Substitutions in a nanobody against Arp2/3 complex subunit 3

The target is actin-related protein 2/3 complex subunit 3: MPAYHSTFLTEESADNRIVGNIVLLPIHSKFRGPAYTPEQEYDIVEEVLDLFRANSFFKNFDINGPADRLLIYGILFVSDCLSKLNKSVNYKEAVKVLNNLSLDSFSLPGDIGFPLNSYFQPPANRNEADLLRSYLQQFRQELADRLLSRIYAGDESTPSKYWLAFTKRRFMNTSL

The starting nanobody, numbered sequentially like the target, is: EVQLVESGGGLVQAGGSLRLSCVASGIISEYGLMAWYRQPPGNERDWVATILRRLTFYADSVKGRFTVSRDNAKNTLYLQMNSLEPEDTATYYCWDDYSDIWGQGTLVTVSS

Predicted complex (target, then binder):
Amino acid sequence: MPAYHSTFLTEESADNRIVGNIVLLPIHSKFRGPAYTPEQEYDIVEEVLDLFRANSFFKNFDINGPADRLLIYGILFVSDCLSKLNKSVNYKEAVKVLNNLSLDSFSLPGDIGFPLNSYFQPPANRNEADLLRSYLQQFRQELADRLLSRIYAGDESTPSKYWLAFTKRRFMNTSL
Amino acid sequence: EVQLVESGGGLVQAGGSLRLSCVASGIISEYGLMAWYRQPPGNERDWVATILRRLTFYADSVKGRFTVSRDNAKNTLYLQMNSLEPEDTATYYCWDDYSDIWGQGTLVTVSS
Repeated sequence: MPAYHSTFLTEESADNRIVGNIVLLPIHSKFRGPAYTPEQEYDIVEEVLDLFRANSFFKNFDINGPADRLLIYGILFVSDCLSKLNKSVNYKEAVKVLNNLSLDSFSLPGDIGFPLNSYFQPPANRNEADLLRSYLQQFRQELADRLLSRIYAGDESTPSKYWLAFTKRRFMNTSL
Repeated sequence: EVQLVESGGGLVQAGGSLRLSCVASGIISEYGLMAWYRQPPGNERDWVATILRRLTFYADSVKGRFTVSRDNAKNTLYLQMNSLEPEDTATYYCWDDYSDIWGQGTLVTVSS
């Protein structure tokens, strides 16, 4: 089974913001934050959700560039979200649980608690660290919101089995 | 119940082209991926190409020669195979990730 890399490998764009070795791709968002709005409808948040199931099996995932690092982070966060849910949790309960998770404090590359320091470079300075933290906060909130829509699209009382089948998978043998 | 039926296989000379079709009956998830695999004679099943919504992915051995596409109105997955080589000889299968269902396969033979 192949590894599915990010299609947002746009290394030649002068407009891409990079912190450490992560690119801060534009996203469509209803949440406050520093992300630019993309011209195209398809964004990295959708890509994370689309590629989650297919990539979640991998213990080792080759990194083809800074967009893959954002993809990896997103997949790990979706895994965290799914770990908080079970078949008894309805939409209203899930919204509360995932909103809390998305707003919870989190580590950055370079922090002792960050799970993939061997693959990620820390921000170069405090201003870049603040930017990355704000971006990832917005990214987490958008991921959680769209994930909820996918999990409960067919039934607000019962989460999709398609998504819950992955609650015990450990992408790259780690968690955020 | 989802069923997948491949067609379009046959005998073709090296350098030629074929277009494979995979018709799905039943409900296919818009969020699931569909893929082409192939099994060369006496070998294991190898991944060829994947389509997921508008994203496409290809094995290195077929990049630039093969194109995967989907027609949602016809519930059909396609594999356009150009510049065929003898090593492309295999039974080609389509697969739906959401249902974990395989087609029965269609044989492609590329003669030198």

All structures and binding effects described here are predicted by computer, not measured in a lab.

Q: In the starting nanobody, R54 in CDR2 rests against target Y42, while D97 in CDR3 makes a salt bridge and a backbone hydrogen bond with target R53. What does R54I/D97E do?

A: Predicted binding is stronger, and this candidate becomes the incumbent. I54 still meets Y42, E97 trades R53 for a hydrogen bond to target Y162, and binder L55 picks up target L51. Isoleucine may suit the aromatic ring, or glutamate's longer reach may help, but the two effects can't be separated.

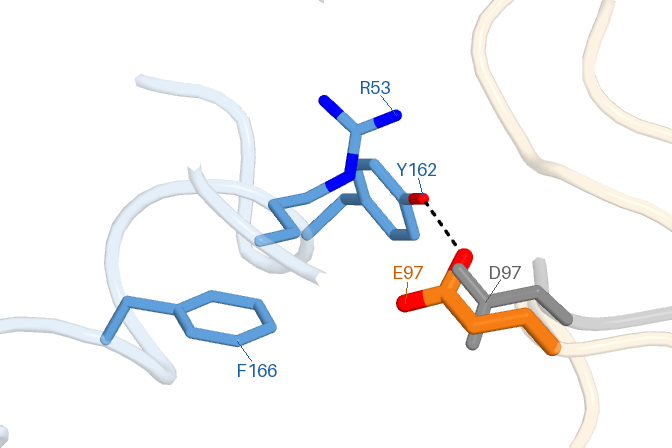
D97E near target R53, Y162 and F166, with the old side chain in gray, the new one in orange and target residues in blue. Here and below, any dashes link polar atoms that lie close in one sampled model; some don't hold up in repeat predictions, and the text doesn't count them.

Q: Binder L55, in CDR2, lies against target Y42 and L51. How does L55T compare?

A: It scores below the incumbent, so leucine stays. Threonine touches target T7 in place of those two residues. It is probably too short and polar to span their hydrophobic surfaces.

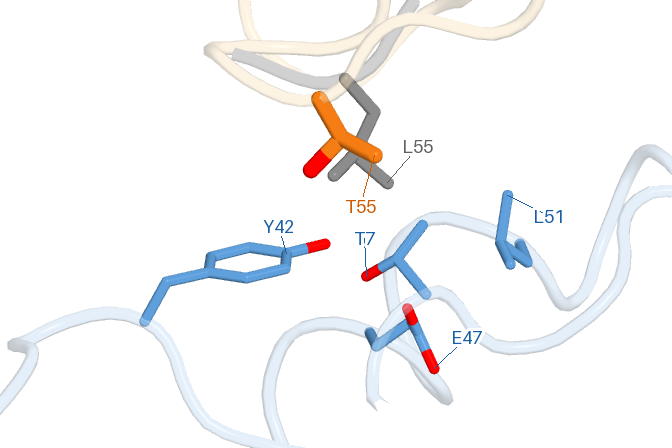
L55T with target T7, Y42, E47 and L51.

Q: Binder L52, also in CDR2, sits against target D50. What happens with L52F?

A: Predicted binding is much weaker, and the candidate is dropped. F52 still touches D50, but binder E97 loses its hydrogen bond to target Y162. The ring may be too bulky here, shifting the nanobody's fit.

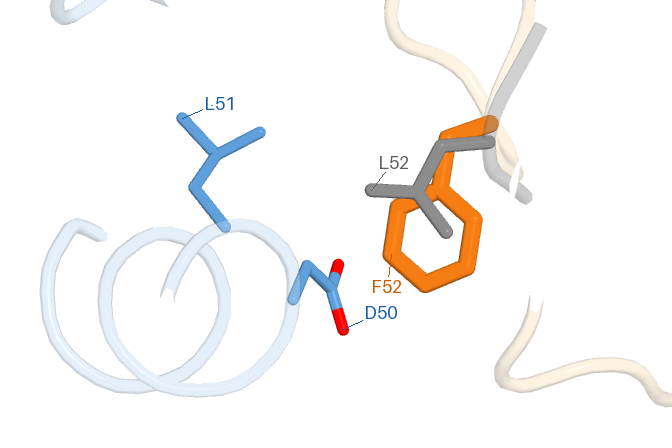
L52F beside target D50 and L51.

Q: Binder L33 in CDR1 contacts target Y4, and binder E97 hydrogen bonds to target Y162. What about L33F/E97K?

A: By the model, this pair is less likely to bind, and neither substitution is kept. F33 touches target Y4 and A54, and binder Y98 gains target R53, but K97 loses the hydrogen bond and only grazes target M1 and F57. The larger ring could be responsible, as could a positive charge near the target's R53.

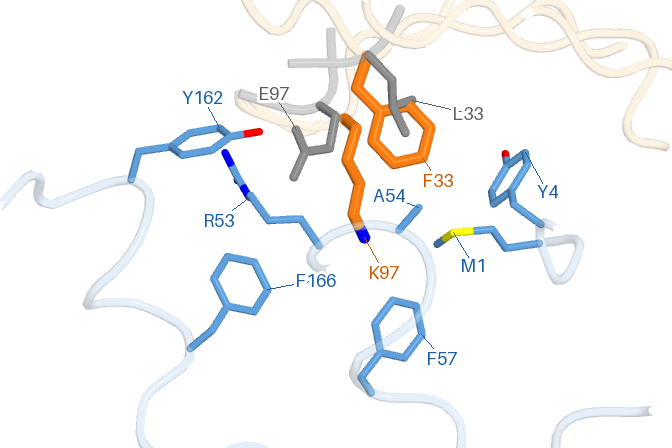
L33F/E97K among target residues including M1, Y4, R53, A54 and Y162.

Q: Back at binder L52, which leans on target D50, what does L52V do?

A: It scores above the incumbent and takes its place. Valine keeps the D50 contact, so no new partner explains the gain. Given the phenylalanine result, a compact side chain probably fits best against this target helix.

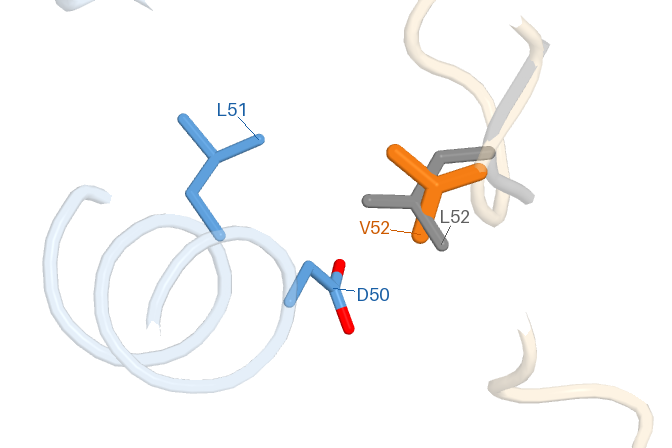
L52V beside target D50 and L51.

Q: Binder L33 rests on the ring of target Y4. How does L33V fare?

A: The model finds it far less likely to bind, so L33 remains. V33 touches target A54 instead of Y4. Elsewhere in CDR1, S29 and Y31 gain contact with target Y162, and Y31 loses a backbone hydrogen bond to target R53. Valine seems too short to reach Y4, and the loop's new contacts don't compensate.

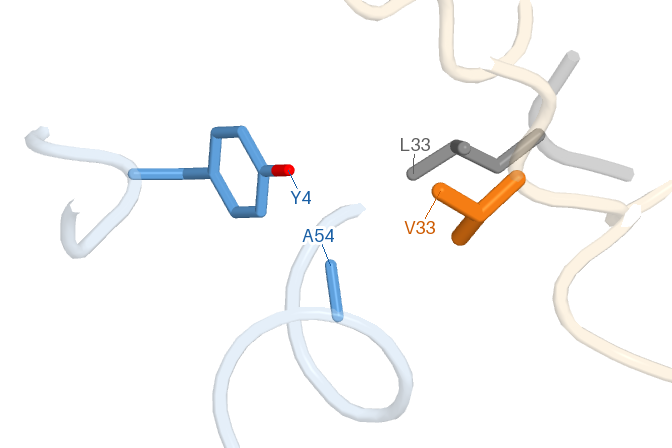
L33V with target Y4 and A54.

Q: Binder Y31, in CDR1, lies against target R150 and has a backbone hydrogen bond with target R53. What does removing its hydroxyl with Y31F do?

A: Predicted binding is about the same, and the incumbent keeps its tyrosine. F31 holds on to R150, though the backbone bond is gone. Neither that bond nor the hydroxyl appears to matter much.

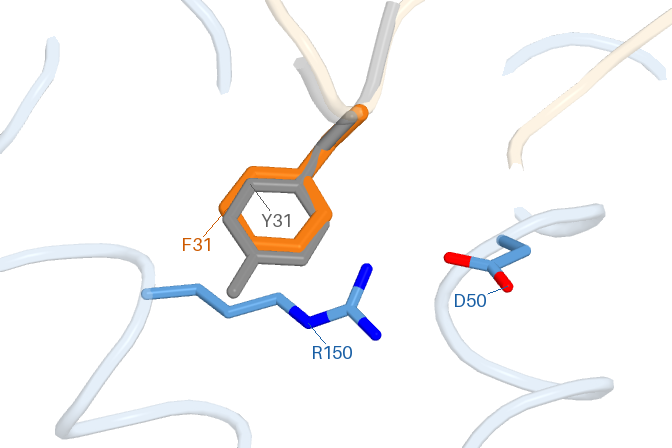
Y31F near target D50 and R150.

Q: Binder S99, in CDR3, makes no lasting contact with the target. What comes of S99Y?

A: Predicted binding is stronger, making this the new incumbent. Y99 settles against target Y162, and binder E97 and Y98 both now press on target R53, while binder Y31 gives up its backbone bond to that arginine. The ring likely reaches aromatic surface that serine couldn't, and may help seat the whole loop.

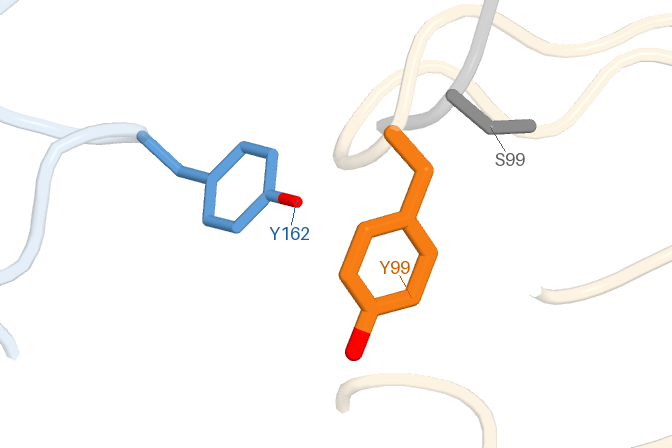
S99Y with target Y162.

Q: Binder L33 now touches both Y4 and A54 on the target. What does L33F do on its own?

A: It scores far below the incumbent and is set aside. F33 keeps A54 but swaps Y4 for target M1. In CDR3, Y98 no longer lies against target R53, nor Y99 against target Y162. With valine also faring badly, leucine looks like the size this space accommodates.

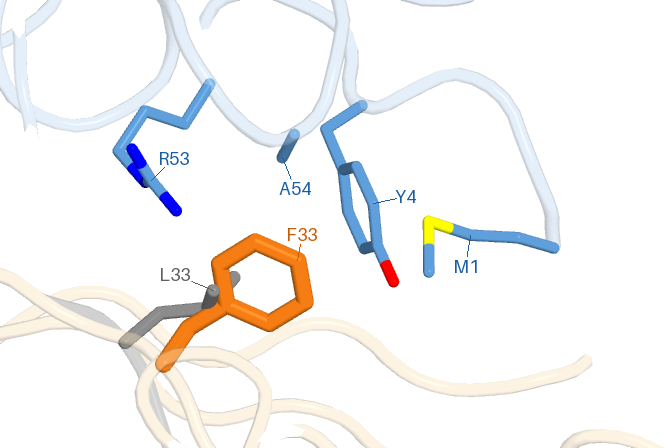
L33F among target M1, Y4, R53 and A54.

Q: Binder V52 sits against target D50. With Y99 now present, how does the reversion V52L compare?

A: Predicted binding is much weaker, so valine stays. Leucine still meets D50, but binder E97 and Y98 stop packing against target R53, and binder Y99 leaves target Y162. A little extra bulk in CDR2 may be enough to keep CDR3 from seating closely.

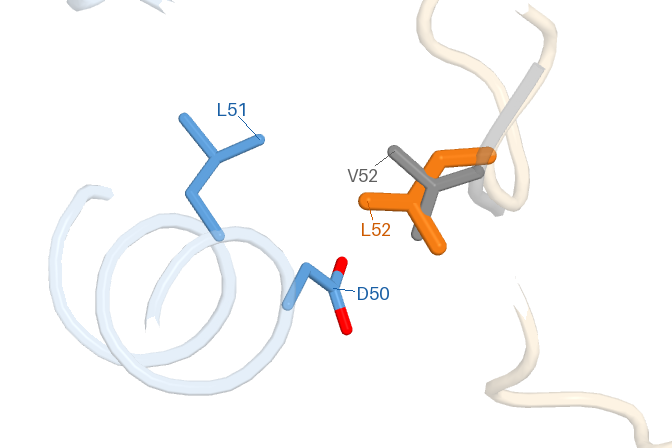
V52L beside target D50 and L51.

Q: The binder's own R53, in CDR2, forms salt bridges with target E46 and D50, although the like charge of target R150 is close by. Binder Y99 rests on target Y162. What happens with R53V/Y99N?

A: This candidate is far less likely to bind, by the model, and is discarded. V53 touches D50 but can't form salt bridges, N99 finds no stable partner, and binder E97 and Y98 lose their packing on target R53. Losing either the charge pairing or the ring could be costly, and their shares are unknown.

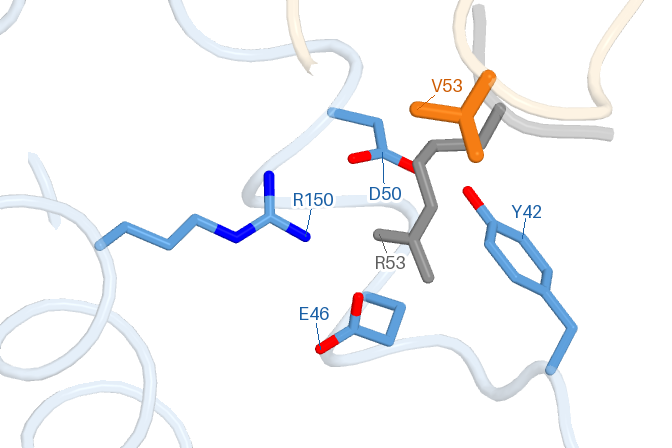
R53V with target Y42, E46, D50 and R150.

Q: Binder F57, in CDR2, contacts target Y4, T7 and L51. How does F57W fare?

A: It scores below the incumbent, which keeps F57. Tryptophan retains Y4 and L51 but loses T7, and binder L55 comes away from L51. The double ring probably fits this patch less neatly and disturbs its neighbor.

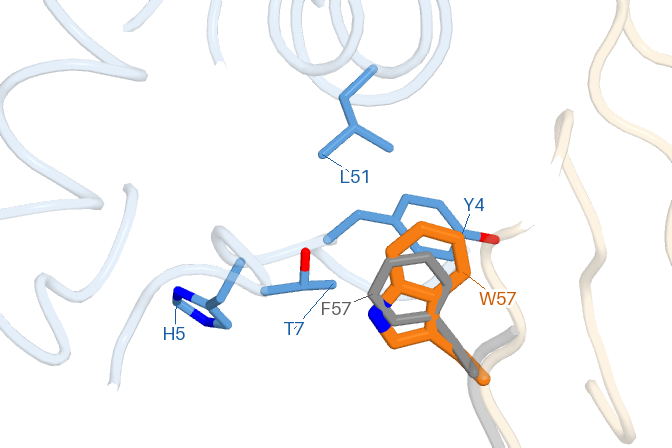
F57W with target Y4, H5, T7 and L51.

Q: Binder Y98, in CDR3, lies against target R53 and Y162, with a backbone hydrogen bond to R53 and another hydrogen bond to target S160. What does Y98K do?

A: Predicted binding is weaker, and Y98 is retained. Lysine keeps only the Y162 contact, while binder E97 loses its packing on target R53 and binder Y99 loses Y162. A flexible, positive side chain is likely a poor substitute for a flat ring beside an arginine.

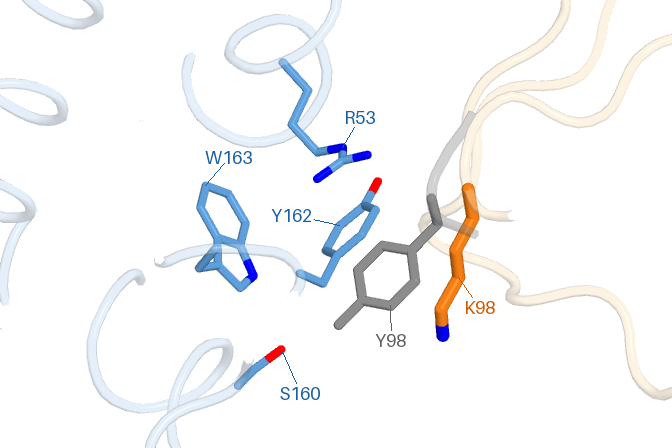
Y98K among target R53, S160, Y162 and W163.

Q: Binder Y31 rests against target R150. What about Y31V?

A: The model rates it less likely to bind, so the incumbent stands. V31 leaves R150 for target Y162, which it touches and engages through a backbone hydrogen bond. Meanwhile binder Y99 loses Y162, and binder Y98 stops packing on target R53. A ring at position 31 may be what reaches R150 and keeps CDR1 out of CDR3's way.

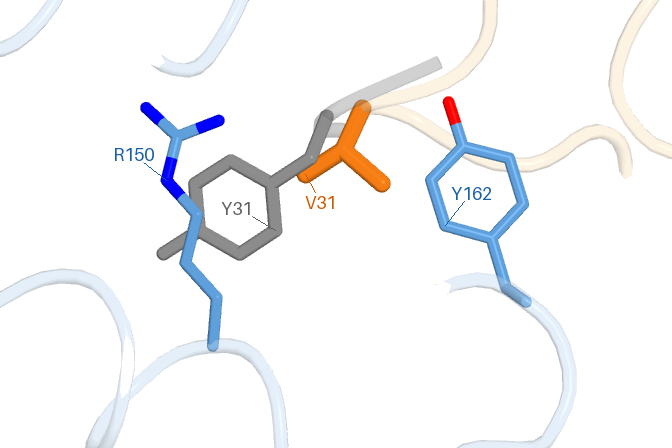
Y31V with target R150 and Y162.

Q: Binder Y99 lies on target Y162. How does Y99F compare?

A: The two score about level, and tyrosine stays. Phenylalanine makes the same contact, suggesting that the ring does the work and the hydroxyl adds little.

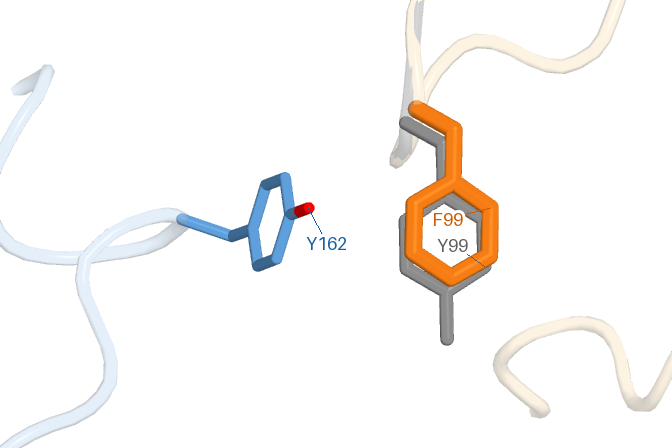
Y99F with target Y162.

Q: Binder Y31 contacts target R150, and the incumbent has gained Y99 since Y31F was tried. What does that substitution do in this setting?

A: Again, predicted binding is essentially unchanged, and Y31 is kept. F31 meets R150 as tyrosine does, which supports the idea that either ring serves here.

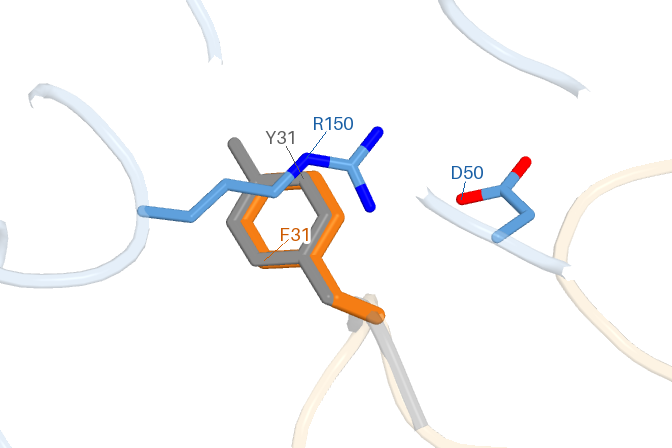
Y31F near target D50 and R150.

Q: Binder T50, in CDR2, both touches target Y4 and hydrogen bonds to it. What comes of T50I?

A: It scores far below the incumbent and isn't kept. Isoleucine still touches Y4 but has no hydroxyl for the bond, and binder L33 loses Y4 altogether. Binder E97 gains a hydrogen bond to target Y162, but it and Y98 stop packing on target R53. Threonine's hydroxyl and modest size probably help position Y4.

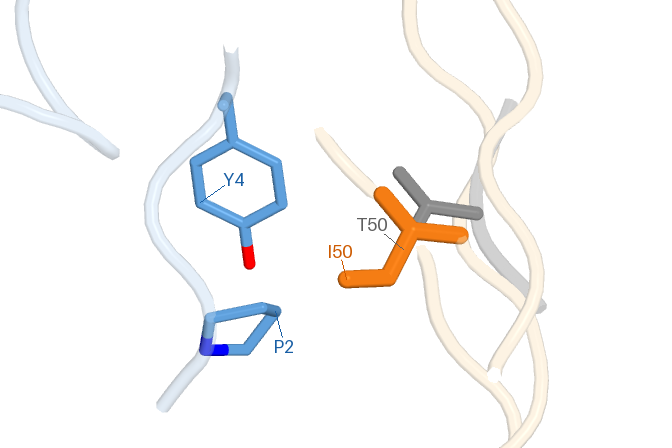
T50I with target P2 and Y4.

The best design overall is the incumbent carrying L52V/R54I/D97E/S99Y. Its predicted binding is much stronger than the starting nanobody's, and the model is confident in its interface.

Its sequence is: EVQLVESGGGLVQAGGSLRLSCVASGIISEYGLMAWYRQPPGNERDWVATIVRILTFYADSVKGRFTVSRDNAKNTLYLQMNSLEPEDTATYYCWDEYYDIWGQGTLVTVSS

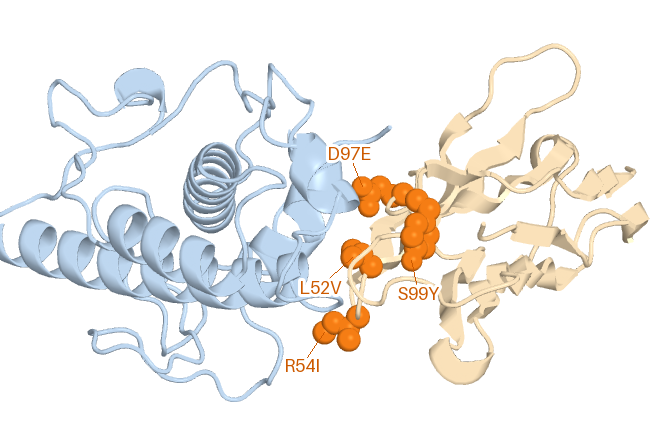
The final complex, with the target in pale blue, the binder in pale orange and side chains that differ from the start as orange spheres.

So what does this target want? Around its N-terminal Y4, the predictions favor a close fit from the binder: a small hydrogen-bonding threonine at 50, leucine at 33 and phenylalanine at 57. Binder W47 and W95 cover target P2 and M1, though neither was varied.

Along the target helix bearing D50 and L51, they favor a compact valine at binder position 52 and a hydrophobic leucine at 55, which joins I54 against target Y42. The best design also pairs binder R53 with target E46 and D50, and binder E97 with target R53. These charge pairs look worth keeping, although positions 53, 54 and 97 were only changed alongside other substitutions.

Elsewhere, the predictions favor aromatic rings on the binder: tyrosine at 98 against target R53, S160 and Y162, and either tyrosine or phenylalanine at 99 against Y162 and at 31 against R150. They argue against extra bulk at 52 or 57, valine or phenylalanine at 33, isoleucine at 50, threonine at 55, valine at 31 and lysine at 98. Many of those substitutions also loosen CDR3's modelled hold on target R53 and Y162, so check that loop even when the change lies outside it.